An arginine stood out at this site: a long, positively charged side chain on a surface otherwise rich in leucine, isoleucine and tyrosine. The target was a response regulator receiver protein from Cyanophyceae, one of the phosphate-accepting switches of bacterial signalling. The binder was a 93-residue minibinder built from helices.

Target sequence: MNYQKEKFTLLIANDDEDTRFLVKEALKEVRLAITSEFVENGEQVLDYLYRRGQYLGSSNWHQPDLILLDLNMPRLDGRETLTSIRSDPHLQQIPVVILTTSHRRGDILLCYRLGANSFISKPVTFEGLLEVMKTLCEYWFEIVSLPPDM

Starting binder: SKKYTKEEAKELVRKVKEAFEAWDEEDEDEDEEIEEIAKELAEVADRGPEELPDELFEKHKEWAEKLKKLDPENAGLNAMLTLAAALERALNQ

The two are predicted to dock like this:
Amino acid sequence: MNYQKEKFTLLIANDDEDTRFLVKEALKEVRLAITSEFVENGEQVLDYLYRRGQYLGSSNWHQPDLILLDLNMPRLDGRETLTSIRSDPHLQQIPVVILTTSHRRGDILLCYRLGANSFISKPVTFEGLLEVMKTLCEYWFEIVSLPPDM
Amino acid sequence: SKKYTKEEAKELVRKVKEAFEAWDEEDEDEDEEIEEIAKELAEVADRGPEELPDELFEKHKEWAEKLKKLDPENAGLNAMLTLAAALERALNQ
């Protein structure tokens, strides 16, 4: 198996401090070279992507290879955030995976229509979250590393 | 058994997109059409298009099994959504 991309930049948006902590701990167990950035709402997602506000002039900024996005966030929620990402030709290609507590079929279908690449109901255990994060990163890292003319 | 062609995979992605755009108005009432499309997508995951790496489909099978454990009631929908989006990305790159 040949790896075409050696670093993976992951942007995680979630307003729940405990979820951000557990995702951070799970990423320590993933054996890929991952740079992770954590934000607390959709407005911060867009500020990061456009390098504005608190991210203006950041010296180690990288466009994310994957965005892990919660639906229920203050200021700009996940649905509004996803819509904004997909409406911008410079951002619309970034894979967005929803990680949220919802199991609602209506939420799943709406997210797909808005352009989500996957929808994951957040596991209740750390072991479940760890398995999700390992598989998610390996899956999407493989996809973003595919050659253009496959 | 033979792999799917690239054209067959593209057509299946179109079917997924059309099914979900039409479905939006009723919230939860499209089970037969979605089931048929999920069945076709499972066959693509099993055999893969000729021009895409087998590793993608092996990883998708692992992902689909985890989706079954995480959300059994929506596992087919989530697997379909994920594969269609992954195929669309791979086929348009």

The arginine was the target's R105. In the starting model, the binder's D31 formed a salt bridge with it. Nearby, the binder's F20, W23 and L77 covered the target's L109, while W63 packed against I120, T135 and L136. The binder's N74 hydrogen-bonded to the backbone of H103. Everything that follows, structures and changes in binding alike, was computed; none of it was measured at the bench.

## Positions 52 and 83

Shown here was the binder carrying L to F at position 52 and L to Y at position 83, which was predicted to match the baseline in binding the target. The baseline stayed as it was. Position 52 sat in a loop and position 83 on helix 4, and neither had a steady target contact before or after. That probably explains the small effect, although W23 and E35 picked up contacts elsewhere.

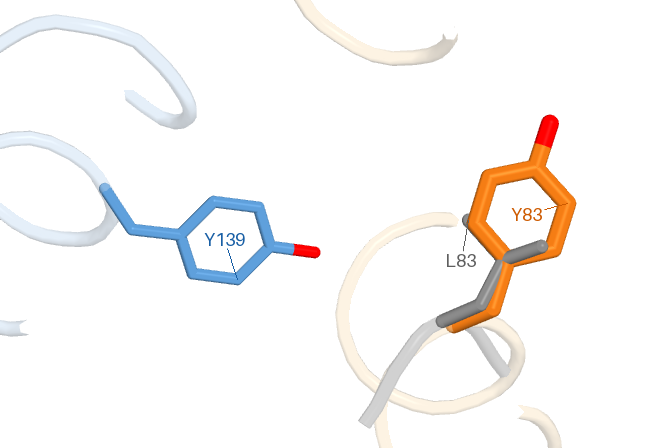
Close-up of L83Y, with the old side chain in gray, the new one in orange and the target's Y139 in blue. Only one of the repeated predictions is pictured each time, with dashes for its possible hydrogen bonds; the discussion ignores those that don't recur across predictions.

## Positions 60 and 67

Predicted affinity class for H to I at position 60 with L to I at position 67: compromised, and severely. The baseline was kept. Both residues sat on helix 3, where H60 only grazed the target's Y139 and L67 only grazed F119. The variant's placement on the target was too uncertain to read new contacts, so the model offered no clear reason.

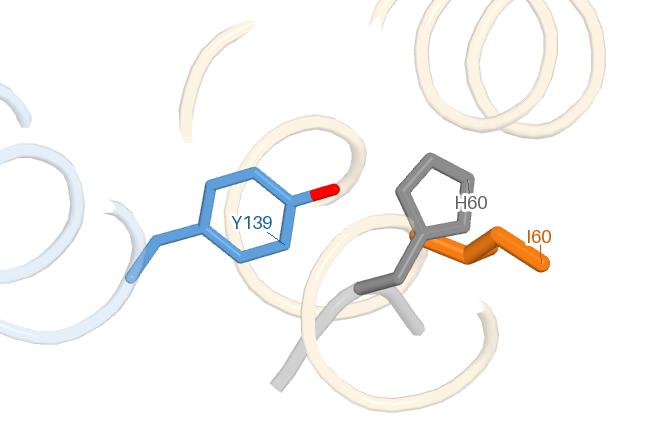
Close-up of H60I laid onto the earlier design's pose, with the target's Y139.

## Positions 51, 70 and 74

Here was my read on E to N at position 51, L to N at position 70 and N to G at position 74: probably a large loss in affinity. The baseline stood. L70, on helix 3, had packed against the target's P123 and V132, and loop residue N74 had hydrogen-bonded to the backbone of H103 and packed on I108. E51 had no steady contact. No dependable pose came back, but a polar side chain at 70 and none at 74 plausibly cost those contacts. The mutations could not be separated.

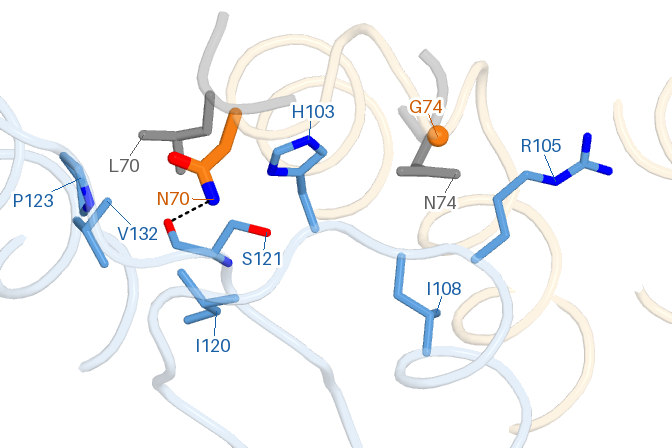
Close-up of L70N and N74G, with the target's H103, R105, I108, I120, S121, P123 and V132.

## Positions 70 and 90

When L to V at position 70 and A to R at position 90 were introduced into the baseline, predicted binding to the target improved by a wide margin. This variant became the new baseline. V70 packed on the target's I120, S121 and P123, and its backbone hydrogen-bonded to H103. On helix 4, A90 had touched nothing steadily; R90 hydrogen-bonded to the backbone of I143 and L146 and packed on V144 and P148. Those added contacts probably helped, even though K66 lost its salt bridge with E131. The pair shared the credit.

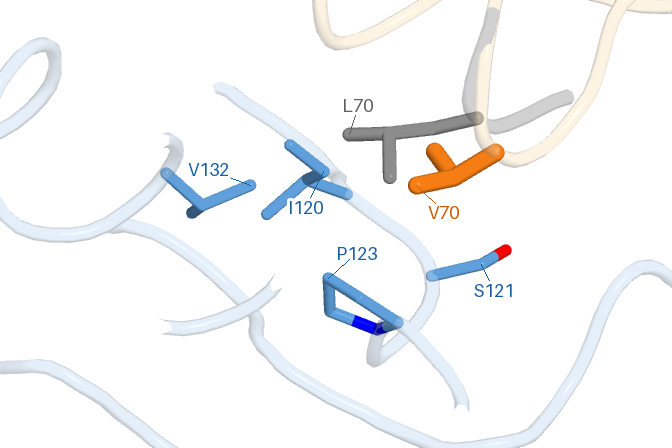
Close-up of L70V, with the target's I120, S121, P123 and V132.

## Positions 56 and 81

The variant with L to F at position 56 and L to M at position 81 bound the target better, probably, and it was carried forward. On helix 3, F56 packed on the target's I143 just as L56 had. On helix 4, M81 stayed against Y112. One inference is that the larger aromatic ring covered I143 more fully, but the two mutations were never tested apart.

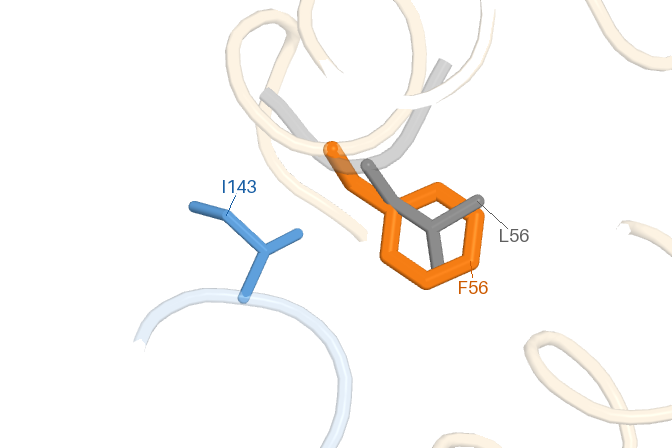
Close-up of L56F, with the target's I143.

## Positions 63 and 90

Shown here was the binder carrying W to F at position 63 and R to A at position 90, which was predicted to perform about level with the baseline. The baseline was retained. W63, on helix 3, had hydrogen-bonded to the target's S118 and packed on I120, V132, T135, L136 and Y139. F63 kept most of that packing but lost the hydrogen bond and V132. A90 gave up the bond to the backbone of I143. K66 regained its salt bridge with E131, which may have offset some of the loss.

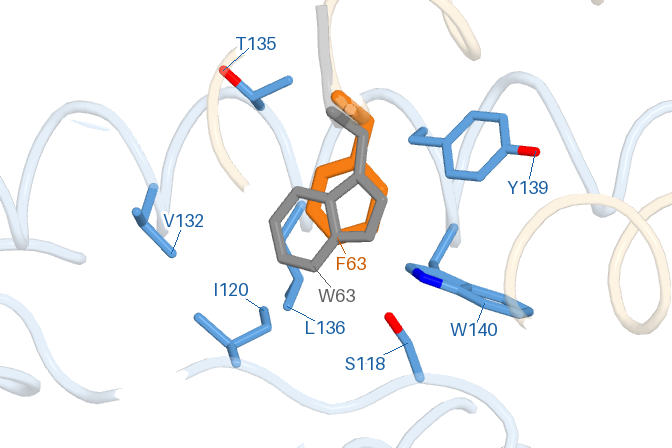
Close-up of W63F, with the target's S118, I120, V132, T135, L136, Y139 and W140.

## Positions 21, 70 and 74

Predicted affinity class for E to Q at position 21, V to T at position 70 and N to F at position 74: badly compromised. The baseline held. Residue 21, on helix 1, grazed the target's R113 either way. T70 lost V70's firm packing on I120, S121 and P123. F74 still packed on R105 and I108, but it could not replace N74's hydrogen bonds to R105 and the backbone of H103. Losing that polar match was a plausible part of the cost.

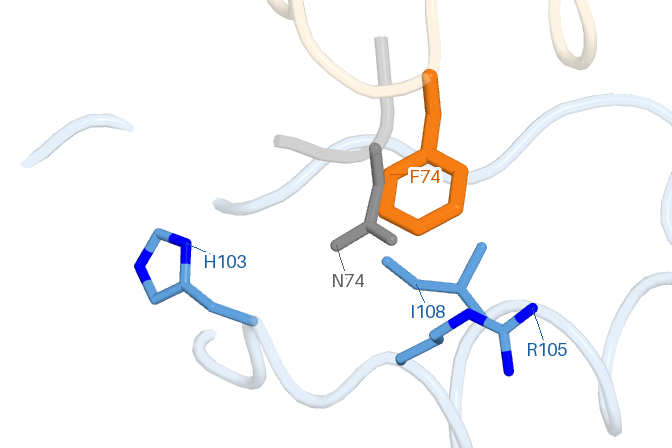
Close-up of N74F, with the target's H103, R105 and I108.

## Positions 56, 71 and 85

Here was my read on F to W at position 56, D to I at position 71 and A to S at position 85: probably a heavy loss in affinity. The baseline was unchanged. F56 had packed on the target's I143 and A85 on N117, while loop residue D71 had lightly touched H103, I108 and S121. The variant had no trustworthy pose, so its contacts could not say which mutation mattered.

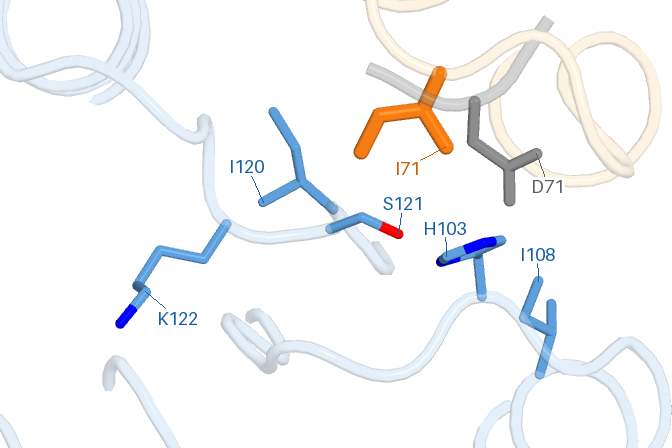
Close-up of D71I laid onto the earlier design's pose, with the target's H103, I108, I120, S121 and K122.

## Positions 56, 67 and 70

When F to Y at position 56, L to I at position 67 and V to T at position 70 were introduced into the baseline, predicted binding to the target declined sharply. The baseline remained. Y56 still packed on the target's I143, and T70 kept S121 and P123 but lost I120. I67 also lost its packing on I120. Less greasy cover over I120 was a reasonable suspect, shared between positions 67 and 70.

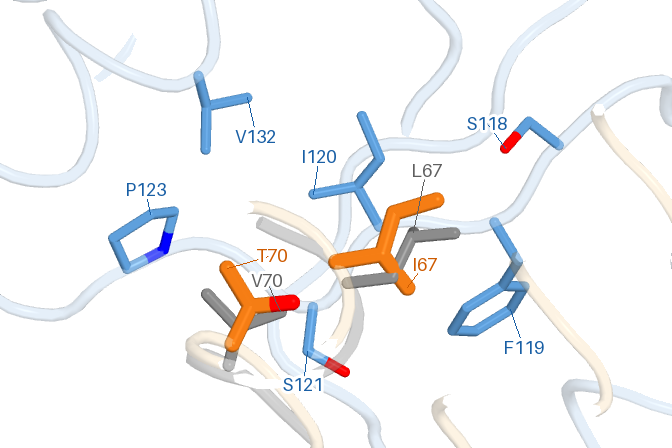
Close-up of V70T and L67I, with the target's S118, F119, I120, S121, P123 and V132.

## Positions 60, 66 and 86

The variant with H to L at position 60, K to F at position 66 and A to W at position 86 bound the target much worse, probably. The baseline was kept. L60 still packed on the target's Y139 but lost H60's hydrogen bond to it. F66 packed on E131, V132 and T135, yet had no positive charge to offer acidic E131. W86, on helix 4, stayed on V144. Lost polar and charge matches may have contributed, with no way to divide the blame.

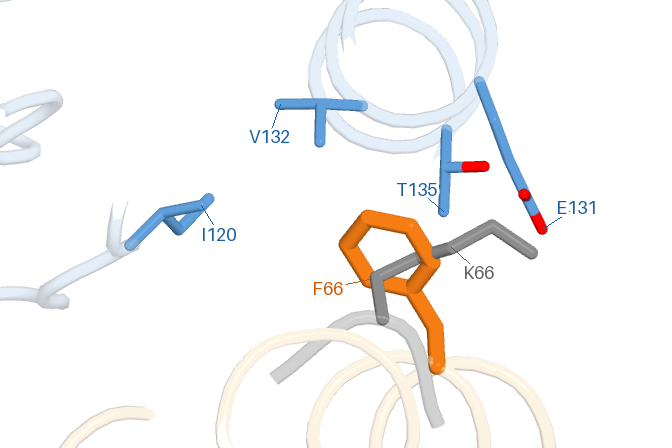
Close-up of K66F, with the target's I120, E131, V132 and T135.

## Positions 55, 78 and 93

Shown here was the binder carrying E to V at position 55, N to Q at position 78 and Q to R at position 93, which was predicted to fall far short of the baseline. The baseline stayed. V55 packed on the target's I143, as E55 had. On helix 4, N78 had hydrogen-bonded to Y112 and packed on Y112 and F119; the longer Q78 bonded to S121 and packed on I108 instead. The binder's R93 lost Q93's contact with P147. Losing the fit around Y112 may have hurt.

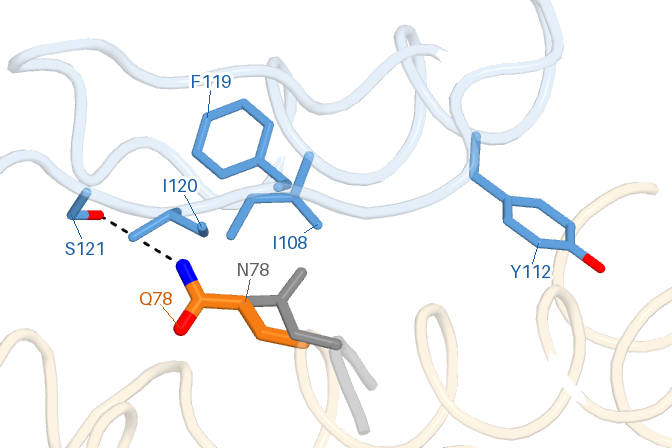
Close-up of N78Q, with the target's I108, Y112, F119, I120 and S121.

## Positions 31, 78 and 83

Predicted affinity class for D to A at position 31, N to M at position 78 and L to Y at position 83: compromised. The baseline stood. D31 no longer had a steady contact in this baseline, and A31 only brushed the target's R105. M78 packed on I108 and F119 but could not hydrogen-bond to Y112 as N78 had, a plausible cost. Residue 83 barely met Y139 before or after.

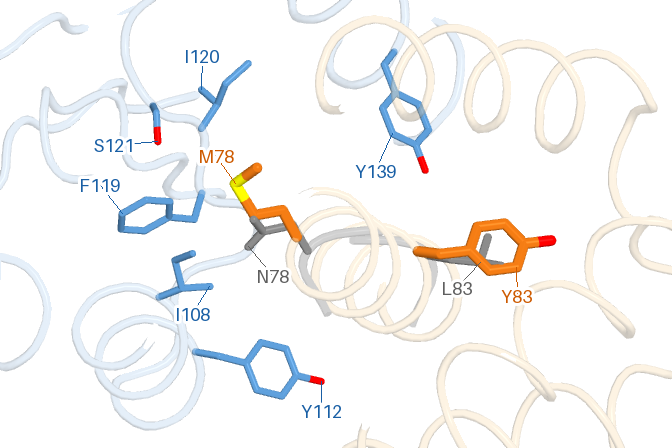
Close-up of N78M and L83Y, with the target's I108, Y112, F119, I120, S121 and Y139.

## Positions 21 and 77

Here was my read on E to R at position 21 and L to F at position 77: probably a large loss in affinity. The baseline was untouched. E21 had sat near the target's R113, so R21 would have brought like charges together. L77, on helix 4, had packed on I108, L109 and Y112, where a bulkier ring may not have fitted. With no reliable pose, neither idea could be checked.

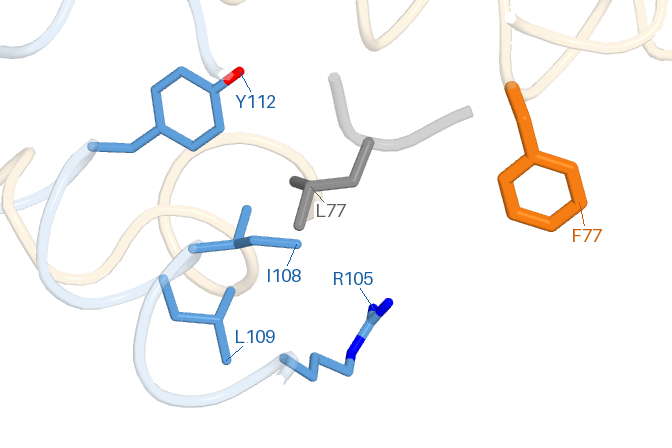
Close-up of L77F laid onto the earlier design's pose, with the target's R105, I108, L109 and Y112.

## Positions 29, 63 and 79

When D to E at position 29, W to Y at position 63 and A to S at position 79 were introduced into the baseline, predicted binding to the target improved. This became the new baseline. Y63 kept the hydrogen bond to the target's S118, added one to W140, and packed on S118, T135, L136, Y139 and W140, while giving up I120 and V132. Residues 29 and 79 had no steady contacts before or after. Y63's mix of ring and hydroxyl probably suited this polar and aromatic patch, though it was not tested alone.

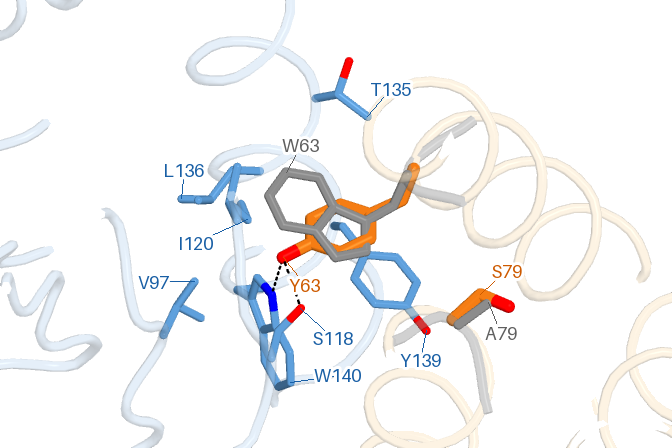
Close-up of W63Y and A79S, with the target's V97, S118, I120, T135, L136, Y139 and W140.

## Positions 56 and 70

The variant with F to Y at position 56 and V to M at position 70 bound the target much worse, probably. The baseline remained. Y56 still packed on the target's I143, and M70 kept S121 and P123 while adding V132. On paper nothing was lost at either position, so the contacts did not explain the drop.

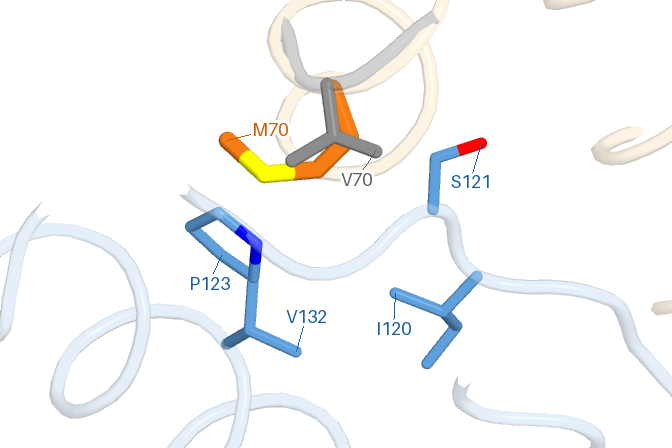
Close-up of V70M, with the target's I120, S121, P123 and V132.

## Positions 66, 74 and 82

Shown here was the binder carrying K to Q at position 66, N to V at position 74 and T to I at position 82, which was predicted to underperform the baseline by a wide margin. The baseline was retained. Q66 kept its packing on the target's E131 and T135 without the positive charge. V74 held I108 but lost the hydrogen bonds to R105 and the backbone of H103. I82, on helix 4, lost T82's hydrogen bond to S118. Swapping polar side chains for greasy ones at 74 and 82 probably hurt, in unknown shares.

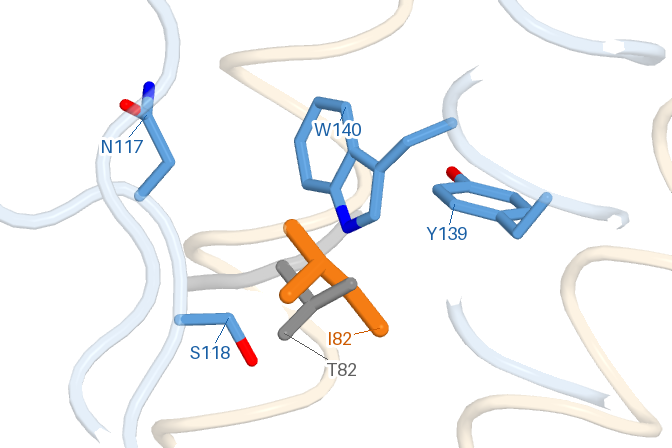
Close-up of T82I, with the target's N117, S118, Y139 and W140.

## What this target wanted

The overall best was therefore the variant with E29, Y63 and S79, built on V70, R90, F56 and M81. It was predicted to bind far better than the starting design.

Final binder: SKKYTKEEAKELVRKVKEAFEAWDEEDEEEDEEIEEIAKELAEVADRGPEELPDEFFEKHKEYAEKLKKVDPENAGLNSMMTLAAALERRLNQ

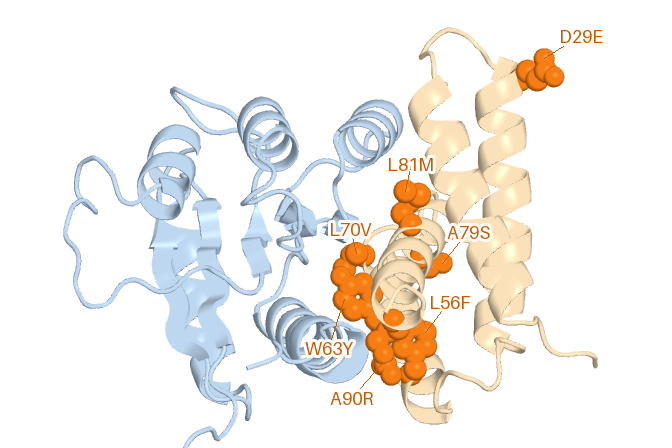
The whole final complex, with the target in pale blue, the binder in pale orange and the side chains that differ from the start as orange spheres.

The predictions favored a greasy core edged with well-placed polar groups. On the binder's helix 3, position 63 wanted an aromatic, with Y in the best design. Position 56 did best with F, position 67 kept L, and position 70 kept V; N, T and M at 70 appeared only in losing combinations. On helix 4, L77 covered the target's I108, L109 and Y112.

Among the polar positions, N74 deserved the most caution: G, F and V there all came with large predicted losses. N78, T82 and H60 also looked worth keeping for their hydrogen bonds to Y112, S118 and Y139. Charge needed matching too, with K59 and K66 facing the target's acidic E138 and E131, and E35 facing R105. R90 made good contacts, but its removal alongside W63F cost little, so its value stayed open.

The things to avoid were greasy replacements at hydrogen-bonding positions, positive charge near R113, and the assumption that preserved contacts meant preserved binding. Most mutations were tested in groups, so these are leanings for each position, not proofs.